The target was a DUF86 domain-containing protein, possibly a single domain of it: MSPDHREVLERKLGMLQQFLADLAHYSHLDTPTRRREHYAIERLLQLLCESAADIGLQLLRADGYKLASSYREVFQVMRDRLGLPDDLADSLMDACAMRNVLTHLYDVIDLDRVVAAVEPAIDVYGRYAKWAQWKTDP

The starting binder was a nanobody, numbered sequentially along its chain: QVQLVESGGGLVQPGGRLRLSCAASGFTDDISLMQWYRQSPGTERELVAAIITTVDFTDYGDSVKGRFTISRDNAKTTVYLEMNSLKPEDTATYYCSAVSSGKGYWGRGTQVTVSS

Here is the predicted structure of the unmutated complex.
């Protein structure tokens, strides 16, 4: 990996880590408070998914893969080409699919799903951050 | 059986220091996040410090930034909160929490009282 690619990836990893820290702020809040703050939680879940996929695309471009049509494809190809663990890839695809339900709706947002997603997202994206950091600087 | 046990609380004068410990035991999966929260009677819980344990990224509440430091000892699965320049407004019950396998866990808390 070139020094320029590593510097870009390190910056993107820092952003992911900051979004995780921001989301972790909500893990101590009770359900009524999370419901009041649901827009912030939804936005952080969206930013985490987009950030994880962007990091994934940069890693894939460094490996010679140039195009992905969806976030799901990004994580599938990372599993196949970069050794992203199967369970982590599945969890990332599920988290990104959940993001679409939570944030791109023509219908009423399911607040129960939003408030329940905080701890699972911390776990999934925390595991991804560790894996991506290792891939960037073994 | 998963447990988080806080220790190190007590009574201290303003300007003093304390070190809190949170011992994690019984976890079968990796812990993704450990945090310190605090709460005074009649208030909402306030984030004090967090560490994303997968990458050792730390963050702090605005009111404690520069005075408190979170750290961990992987060999003992223990997280610490070093509290310096303590103020009466830091008086609270301090709770440790962890996220593992998509679930949140809470300790029972330790009391910190800052008064002359």
């Amino acid at each position: 990996m070139s020094p320029d690619h590593r510097e870009v990836l390190e910056r993107k990893l820092g952003m992911l880590q900051q979004f995780l820290a921001d989301l972790a702020h909500y893990s101590h809040l009770d359900t009524p408070t999370r419901r009041r703050e649901h827009y912030a939680i939804e936005r952080l879940l969206q930013l985490l998914c987009e950030s994880a996929a962007d990091i994934g695309l940069q890693l894939l471009r460094a490996d010679g893969y140039k195009l992905a049509s969806s976030y799901r494809e990004v994580f599938q190809v990372m599993r196949d080409r970069l050794g992203l663990p199967d369970d982590l890839a599945d969890s990332l695809m599920d988290a990104c699919a959940m993001r679409n339900v939570l944030t791109h709706l023509y219908d009423v947002i399911d607040l129960d799903r939003v408030v329940a997603a905080v701890e699972p997202a911390i776990d999934v994206y925390g595991r991804y951050a560790k894996w991506a950091q290792w891939k960037t600087d073994p | 059986q998963v447990q988080l046990v806080e220790s190190g609380g007590g009574l201290v004068q303003p300007g003093g220091r304390l070190r809190l410990s949170c011992a994690a035991s019984g976890f079968t999966d990796d812990i993704s996040l450990m945090q310190w929260y605090r709460q005074s009677p009649g208030t909402e819980r306030e984030l004090v410090a967090a560490i994303i344990t997968t990458v050792d990224f730390t963050d702090y509440g605005d009111s404690v930034k520069g005075r408190f430091t979170i750290s961990r000892d992987n060999a003992k699965t223990t997280v610490y909160l070093e509290m310096n320049s303590l103020k009466p407004e830091d008086t609270a019950t301090y709770y440790c929490s962890a996220v593992s396998s998509g679930k949140g866990y809470w300790g029972r808390g330790t009391q910190v009282t800052v008064s002359s």

The site was helical, spanning the target's Gly14 to His28 and Glu119 to Gln133. The nanobody met it with all three CDR loops and part of its framework. Nothing here was measured: structures and binding effects alike were computational predictions. Each candidate was built on, and compared with, the best design so far, called the incumbent.

The first candidate was L33N/K103R. Leu33 in CDR1 had rested against the target's Ala24 and Ile122, while Lys103 in CDR3 grazed Glu119. The pair was predicted to be strongly deleterious. No reliable binding pose emerged, perhaps because asparagine suited that nonpolar patch poorly, though the substitutions were not separated.

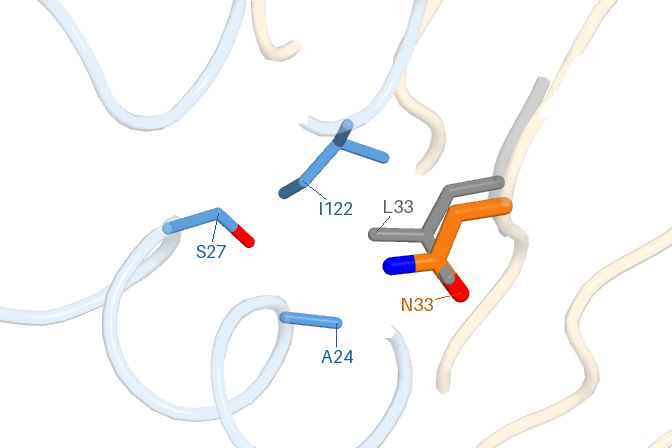
L33N near target Ala24, Ser27 and Ile122, with the old side chain gray, the new one orange and target residues blue. Only one of the repeated predictions is pictured each time, with dashes for its possible hydrogen bonds; the text goes by what most predictions agree on, which may be fewer bonds.

D30R/Q35P changed CDR1, where Asp30 had brushed the target's Lys130 and Gln35 had hydrogen-bonded to Ser27 and the Ala24 backbone. The predicted effect was severely deleterious, and the binder could not be placed with confidence. Proline cannot make glutamine's side-chain bonds, and arginine may have been repelled by Lys130.

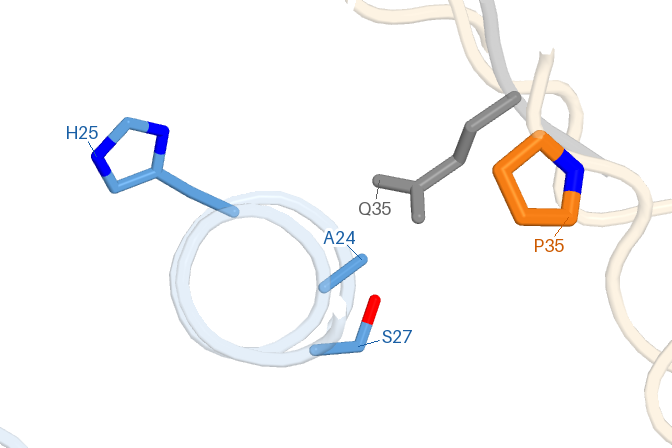
Q35P beside target Ala24, His25 and Ser27.

S32Y/L33Y replaced a serine hydrogen-bonded to the target's Asp123 and the leucine contacting Ala24 and Ile122. It was predicted to be highly deleterious. The pose became uncertain, plausibly because adjacent tyrosines needed too much room.

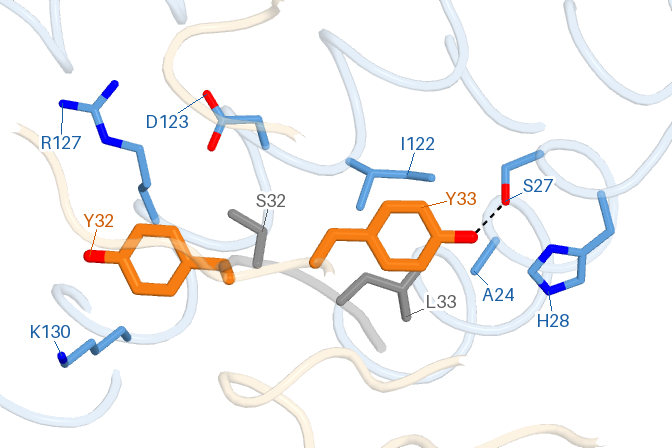
S32Y/L33Y with target residues including Ala24, Ile122 and Asp123.

S32T/T54I revisited that serine along with Thr54 in CDR2, which had touched the target's Gly126 and Lys130 and hydrogen-bonded to the Gly126 backbone. This candidate was predicted to be beneficial and became the incumbent. Thr32 kept the Asp123 bond while nestling against Ile122 and Gly126. Ile54 gave up the backbone bond but reached Arg127. Added nonpolar contact at either position could explain the gain.

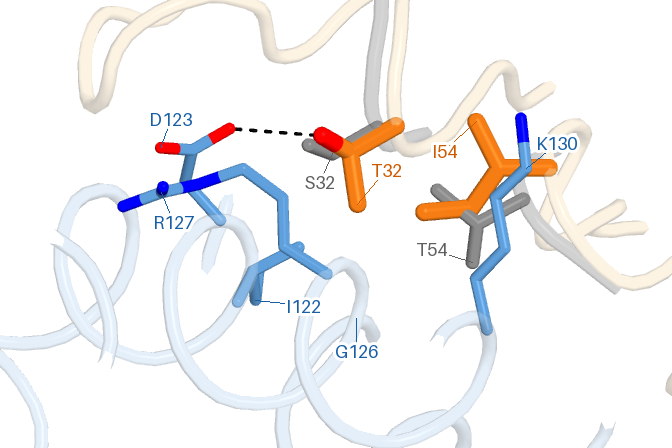
S32T/T54I with target Ile122, Asp123, Gly126, Arg127 and Lys130.

I54L altered only the isoleucine lying against the target's Gly126, Arg127 and Lys130. Predicted to be beneficial, it was carried forward. Leu54 retained Arg127 and Lys130 but left Gly126. Leucine's shape may have fitted their long aliphatic stems better, although the contacts alone did not explain the improvement.

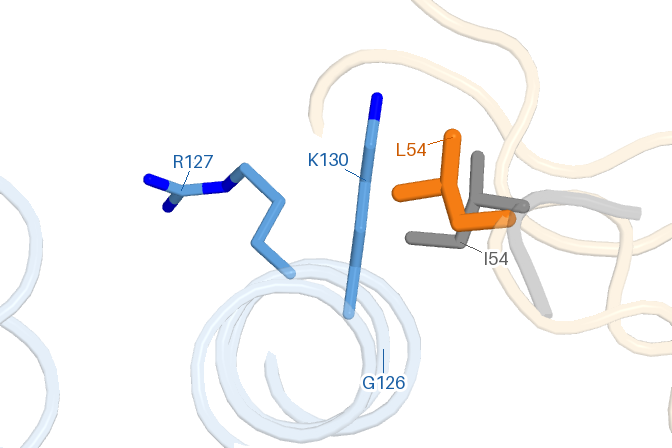
I54L beside target Gly126, Arg127 and Lys130.

In S101K/G102W, both original CDR3 residues had made backbone hydrogen bonds to the target's Asp123. The change was predicted to be deleterious. Trp102 lay against Pro120 and hydrogen-bonded to Asp123, but Lys101 only skimmed that aspartate. The new contacts may not have repaid a disturbance of the loop backbone.

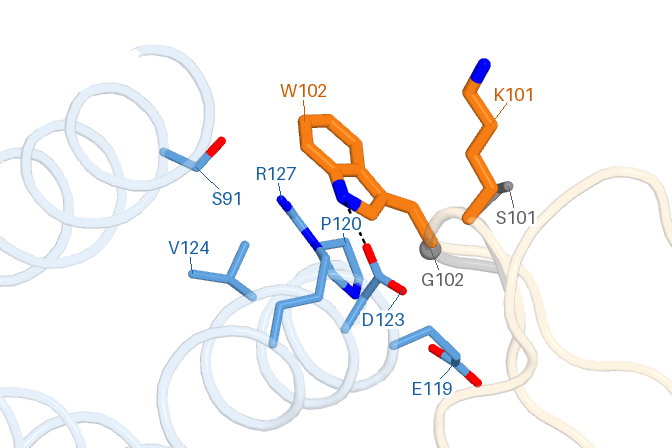
S101K/G102W with target residues including Glu119, Pro120 and Asp123.

I52D addressed a CDR2 isoleucine seated against the target's Gln17, Leu20 and Ala21. The prediction was strongly deleterious, with no dependable pose. A carboxylate against this largely nonpolar surface would probably shed water without finding a compensating partner.

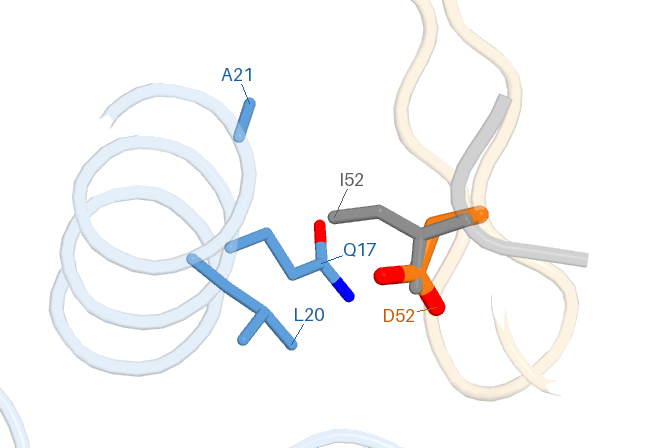
I52D, overlaid on the earlier design's pose, with target Gln17, Leu20 and Ala21.

Next came V55T/D59N in CDR2. Val55 had contacted the target's Gln17, Ala129, Lys130 and Gln133. Asp59 had hydrogen-bonded to Gln18 and touched Ala21, close to the negatively charged Asp22. The pair was predicted to be beneficial and became the incumbent. Thr55, similar in shape to valine, hydrogen-bonded to Gln17 and kept the other contacts, while Asn59 preserved the Gln18 bond without the charge. The new bond, relief of repulsion, or both may have helped.

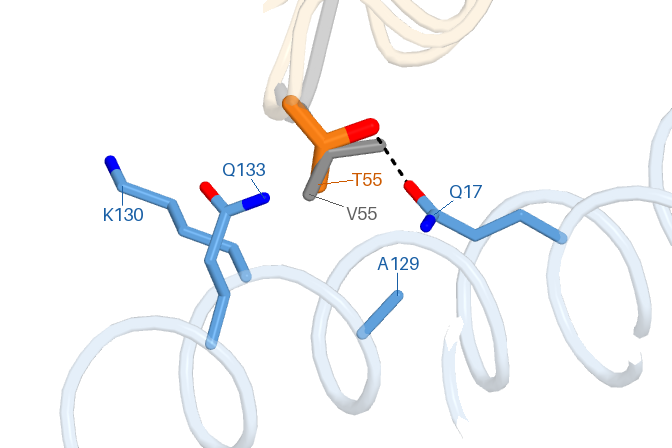
V55T with target Gln17, Ala129, Lys130 and Gln133.

T55P exchanged that threonine, bonded to the target's Gln17, for proline. This was predicted to be sharply deleterious. Pro55 held no steady contact, and the binder's Leu54 lost the target's Arg127, although a salt bridge appeared between binder Asp30 and target Lys130. Proline's constrained backbone probably reshaped CDR2.

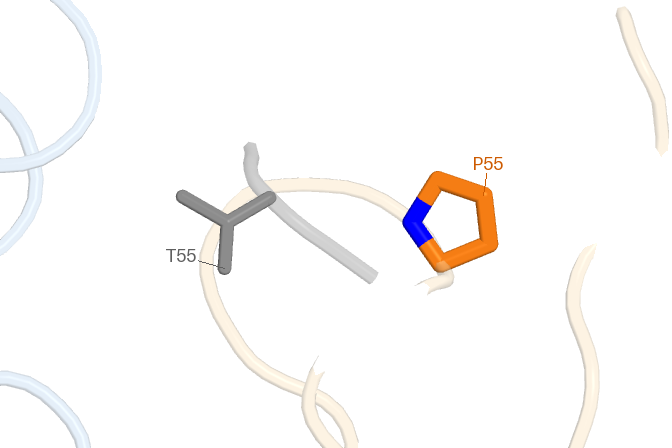
T55P, with the old binder overlaid on the new pose and no target residue near enough to draw.

T32F replaced the threonine that hydrogen-bonded to the target's Asp123 and touched Ile122 and Gly126. The predicted effect was heavily deleterious, and no credible pose remained. Phenylalanine lacks the hydroxyl and was probably too large to sit so close to the helix.

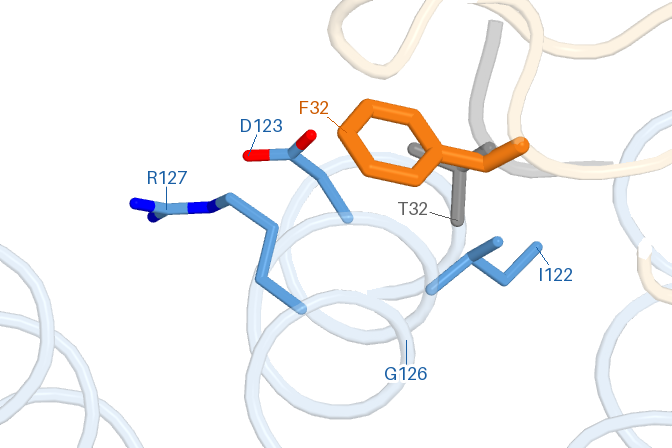
T32F with target Ile122, Asp123, Gly126 and Arg127.

Q35V/F57H changed the glutamine bonded to the target's Ala24 and Ser27, plus a CDR2 phenylalanine covering Gln17 and Gln18. It was predicted to be deleterious. Val35 scarcely reached Ser27, His57 kept only Gln17, and the binder's Thr32 and Asn59 lost their hydrogen bonds. Either shortened reach at 35 or a smaller ring at 57 could have loosened the interface.

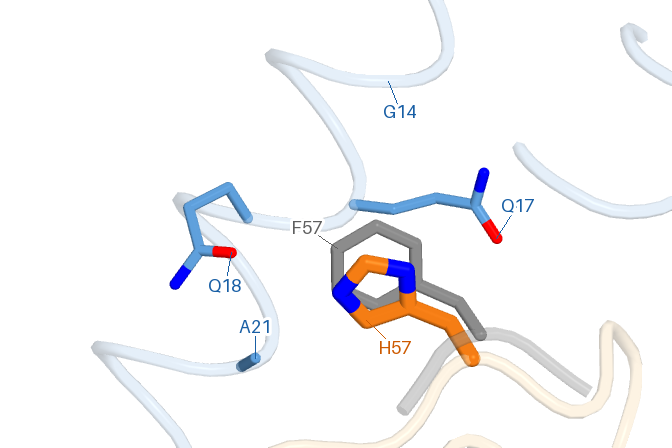
F57H with target Gly14, Gln17, Gln18 and Ala21.

G102K added a side chain to a glycine that by then only brushed the target's Glu119, Pro120 and Asp123. It was predicted to be strongly deleterious. Lys102 formed no salt bridge and merely grazed Glu119, while the binder's Thr32 lost Asp123 and Leu33 lost Ile122. Glycine's small size or backbone freedom may have mattered more than its contacts.

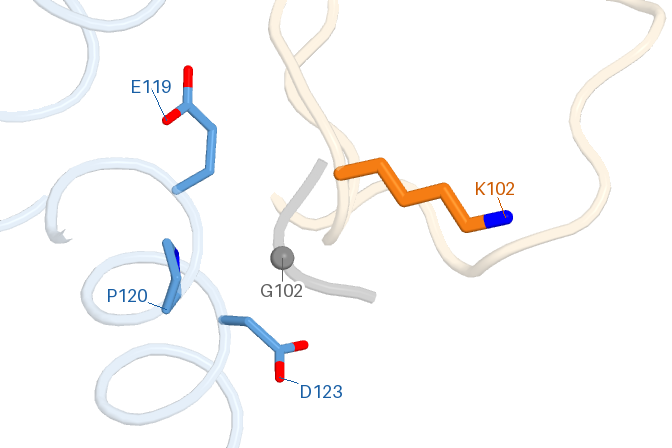
G102K near target Glu119, Pro120 and Asp123.

T55H/F57N replaced the threonine bonded to the target's Gln17 and the phenylalanine over Gln17 and Gln18. Together they were predicted to be severely deleterious. The pose was unresolved, possibly through crowding at 55, loss of the aromatic face at 57, or both.

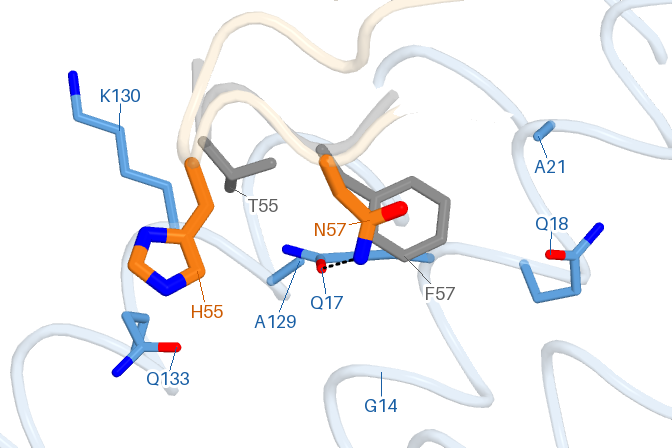
T55H/F57N with target residues including Gln17, Gln18, Ala129 and Lys130.

T55Q lengthened the residue lying among the target's Gln17, Ala129, Lys130 and Gln133. The predicted outcome was highly deleterious. Gln55 hydrogen-bonded to the Gly126 backbone instead of Gln17 and lost Lys130 and Gln133, while the binder's Gln35 released Ala24. This spot seemed to prefer a compact, branched side chain.

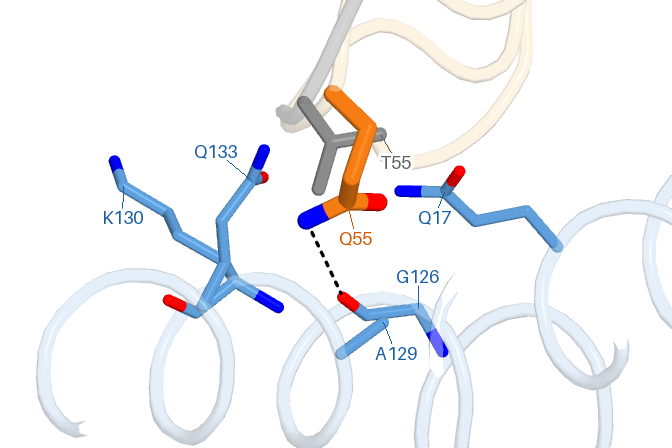
T55Q with target Gln17, Gly126, Ala129, Lys130 and Gln133.

T32H/G104Y changed the threonine bonded to the target's Asp123 and a CDR3 glycine at the fringe of Glu119. This candidate was predicted to be strongly deleterious and had no trustworthy pose. Crowding at 32 would fit the other ring substitutions there, but Tyr104 may have contributed.

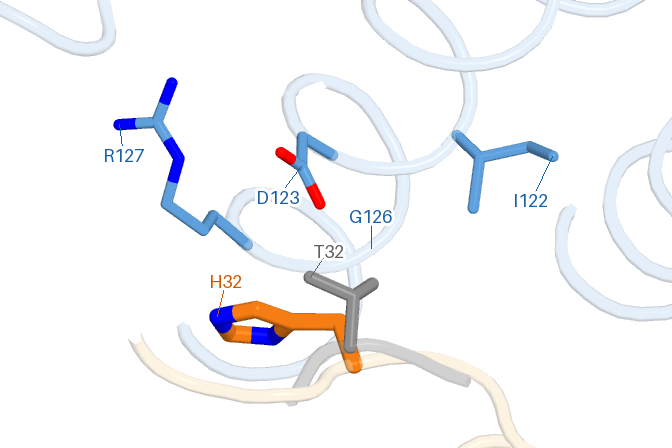
T32H, overlaid on the earlier design's pose, with target Ile122, Asp123, Gly126 and Arg127.

T32E/S101R replaced the same threonine and a serine now in only slight contact with the target's Asp123. The prediction was sharply deleterious. Glu32 pressed its negative charge against Asp123 without the hydrogen bond, and Arg101 just skimmed Glu119 and Asp123. Repulsion was a plausible cause, though it was not isolated.

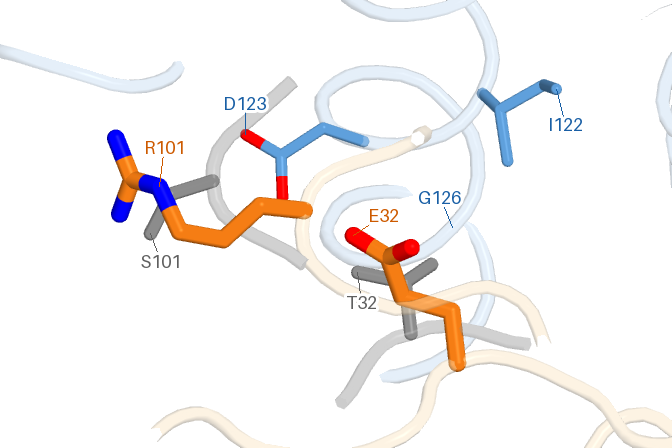
T32E/S101R with target Ile122, Asp123 and Gly126.

The best design carried S32T/T54L/V55T/D59N. It had a confidently modelled interface and was predicted to be a large improvement on the start: QVQLVESGGGLVQPGGRLRLSCAASGFTDDITLMQWYRQSPGTERELVAAIITLTDFTNYGDSVKGRFTISRDNAKTTVYLEMNSLKPEDTATYYCSAVSSGKGYWGRGTQVTVSS

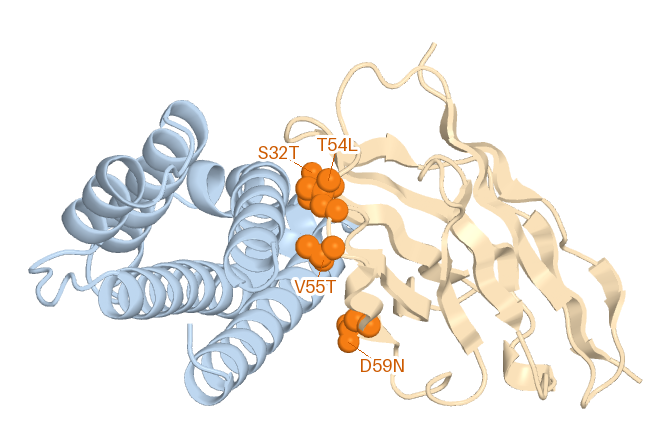
The final complex, with the target pale blue, the binder pale orange and substituted side chains as orange spheres.

Against this target, the predictions favored a close fit from CDR1 and CDR2. That meant a small hydroxyl side chain at binder position 32 for the target's Asp123, and a compact, branched one at 55, with threonine able to bond to Gln17. Aliphatic residues suited 33 against Ala24 and Ile122, 52 against Leu20, and 54 along Arg127 and Lys130. The binder's Gln35, Phe57 and neutral Asn59 were also favored, though only paired substitutions tested them. Its untested Tyr37 and Arg45 contacted the target's His28, and its Val99 met Glu119 and Ile122.

The predictions argued against rings at binder position 32, negative charge at 32 or 52, and proline or longer side chains at 55. Enlarging the binder's CDR3 residues never improved a candidate, even when it placed positive charge near the target's Glu119 and Asp123.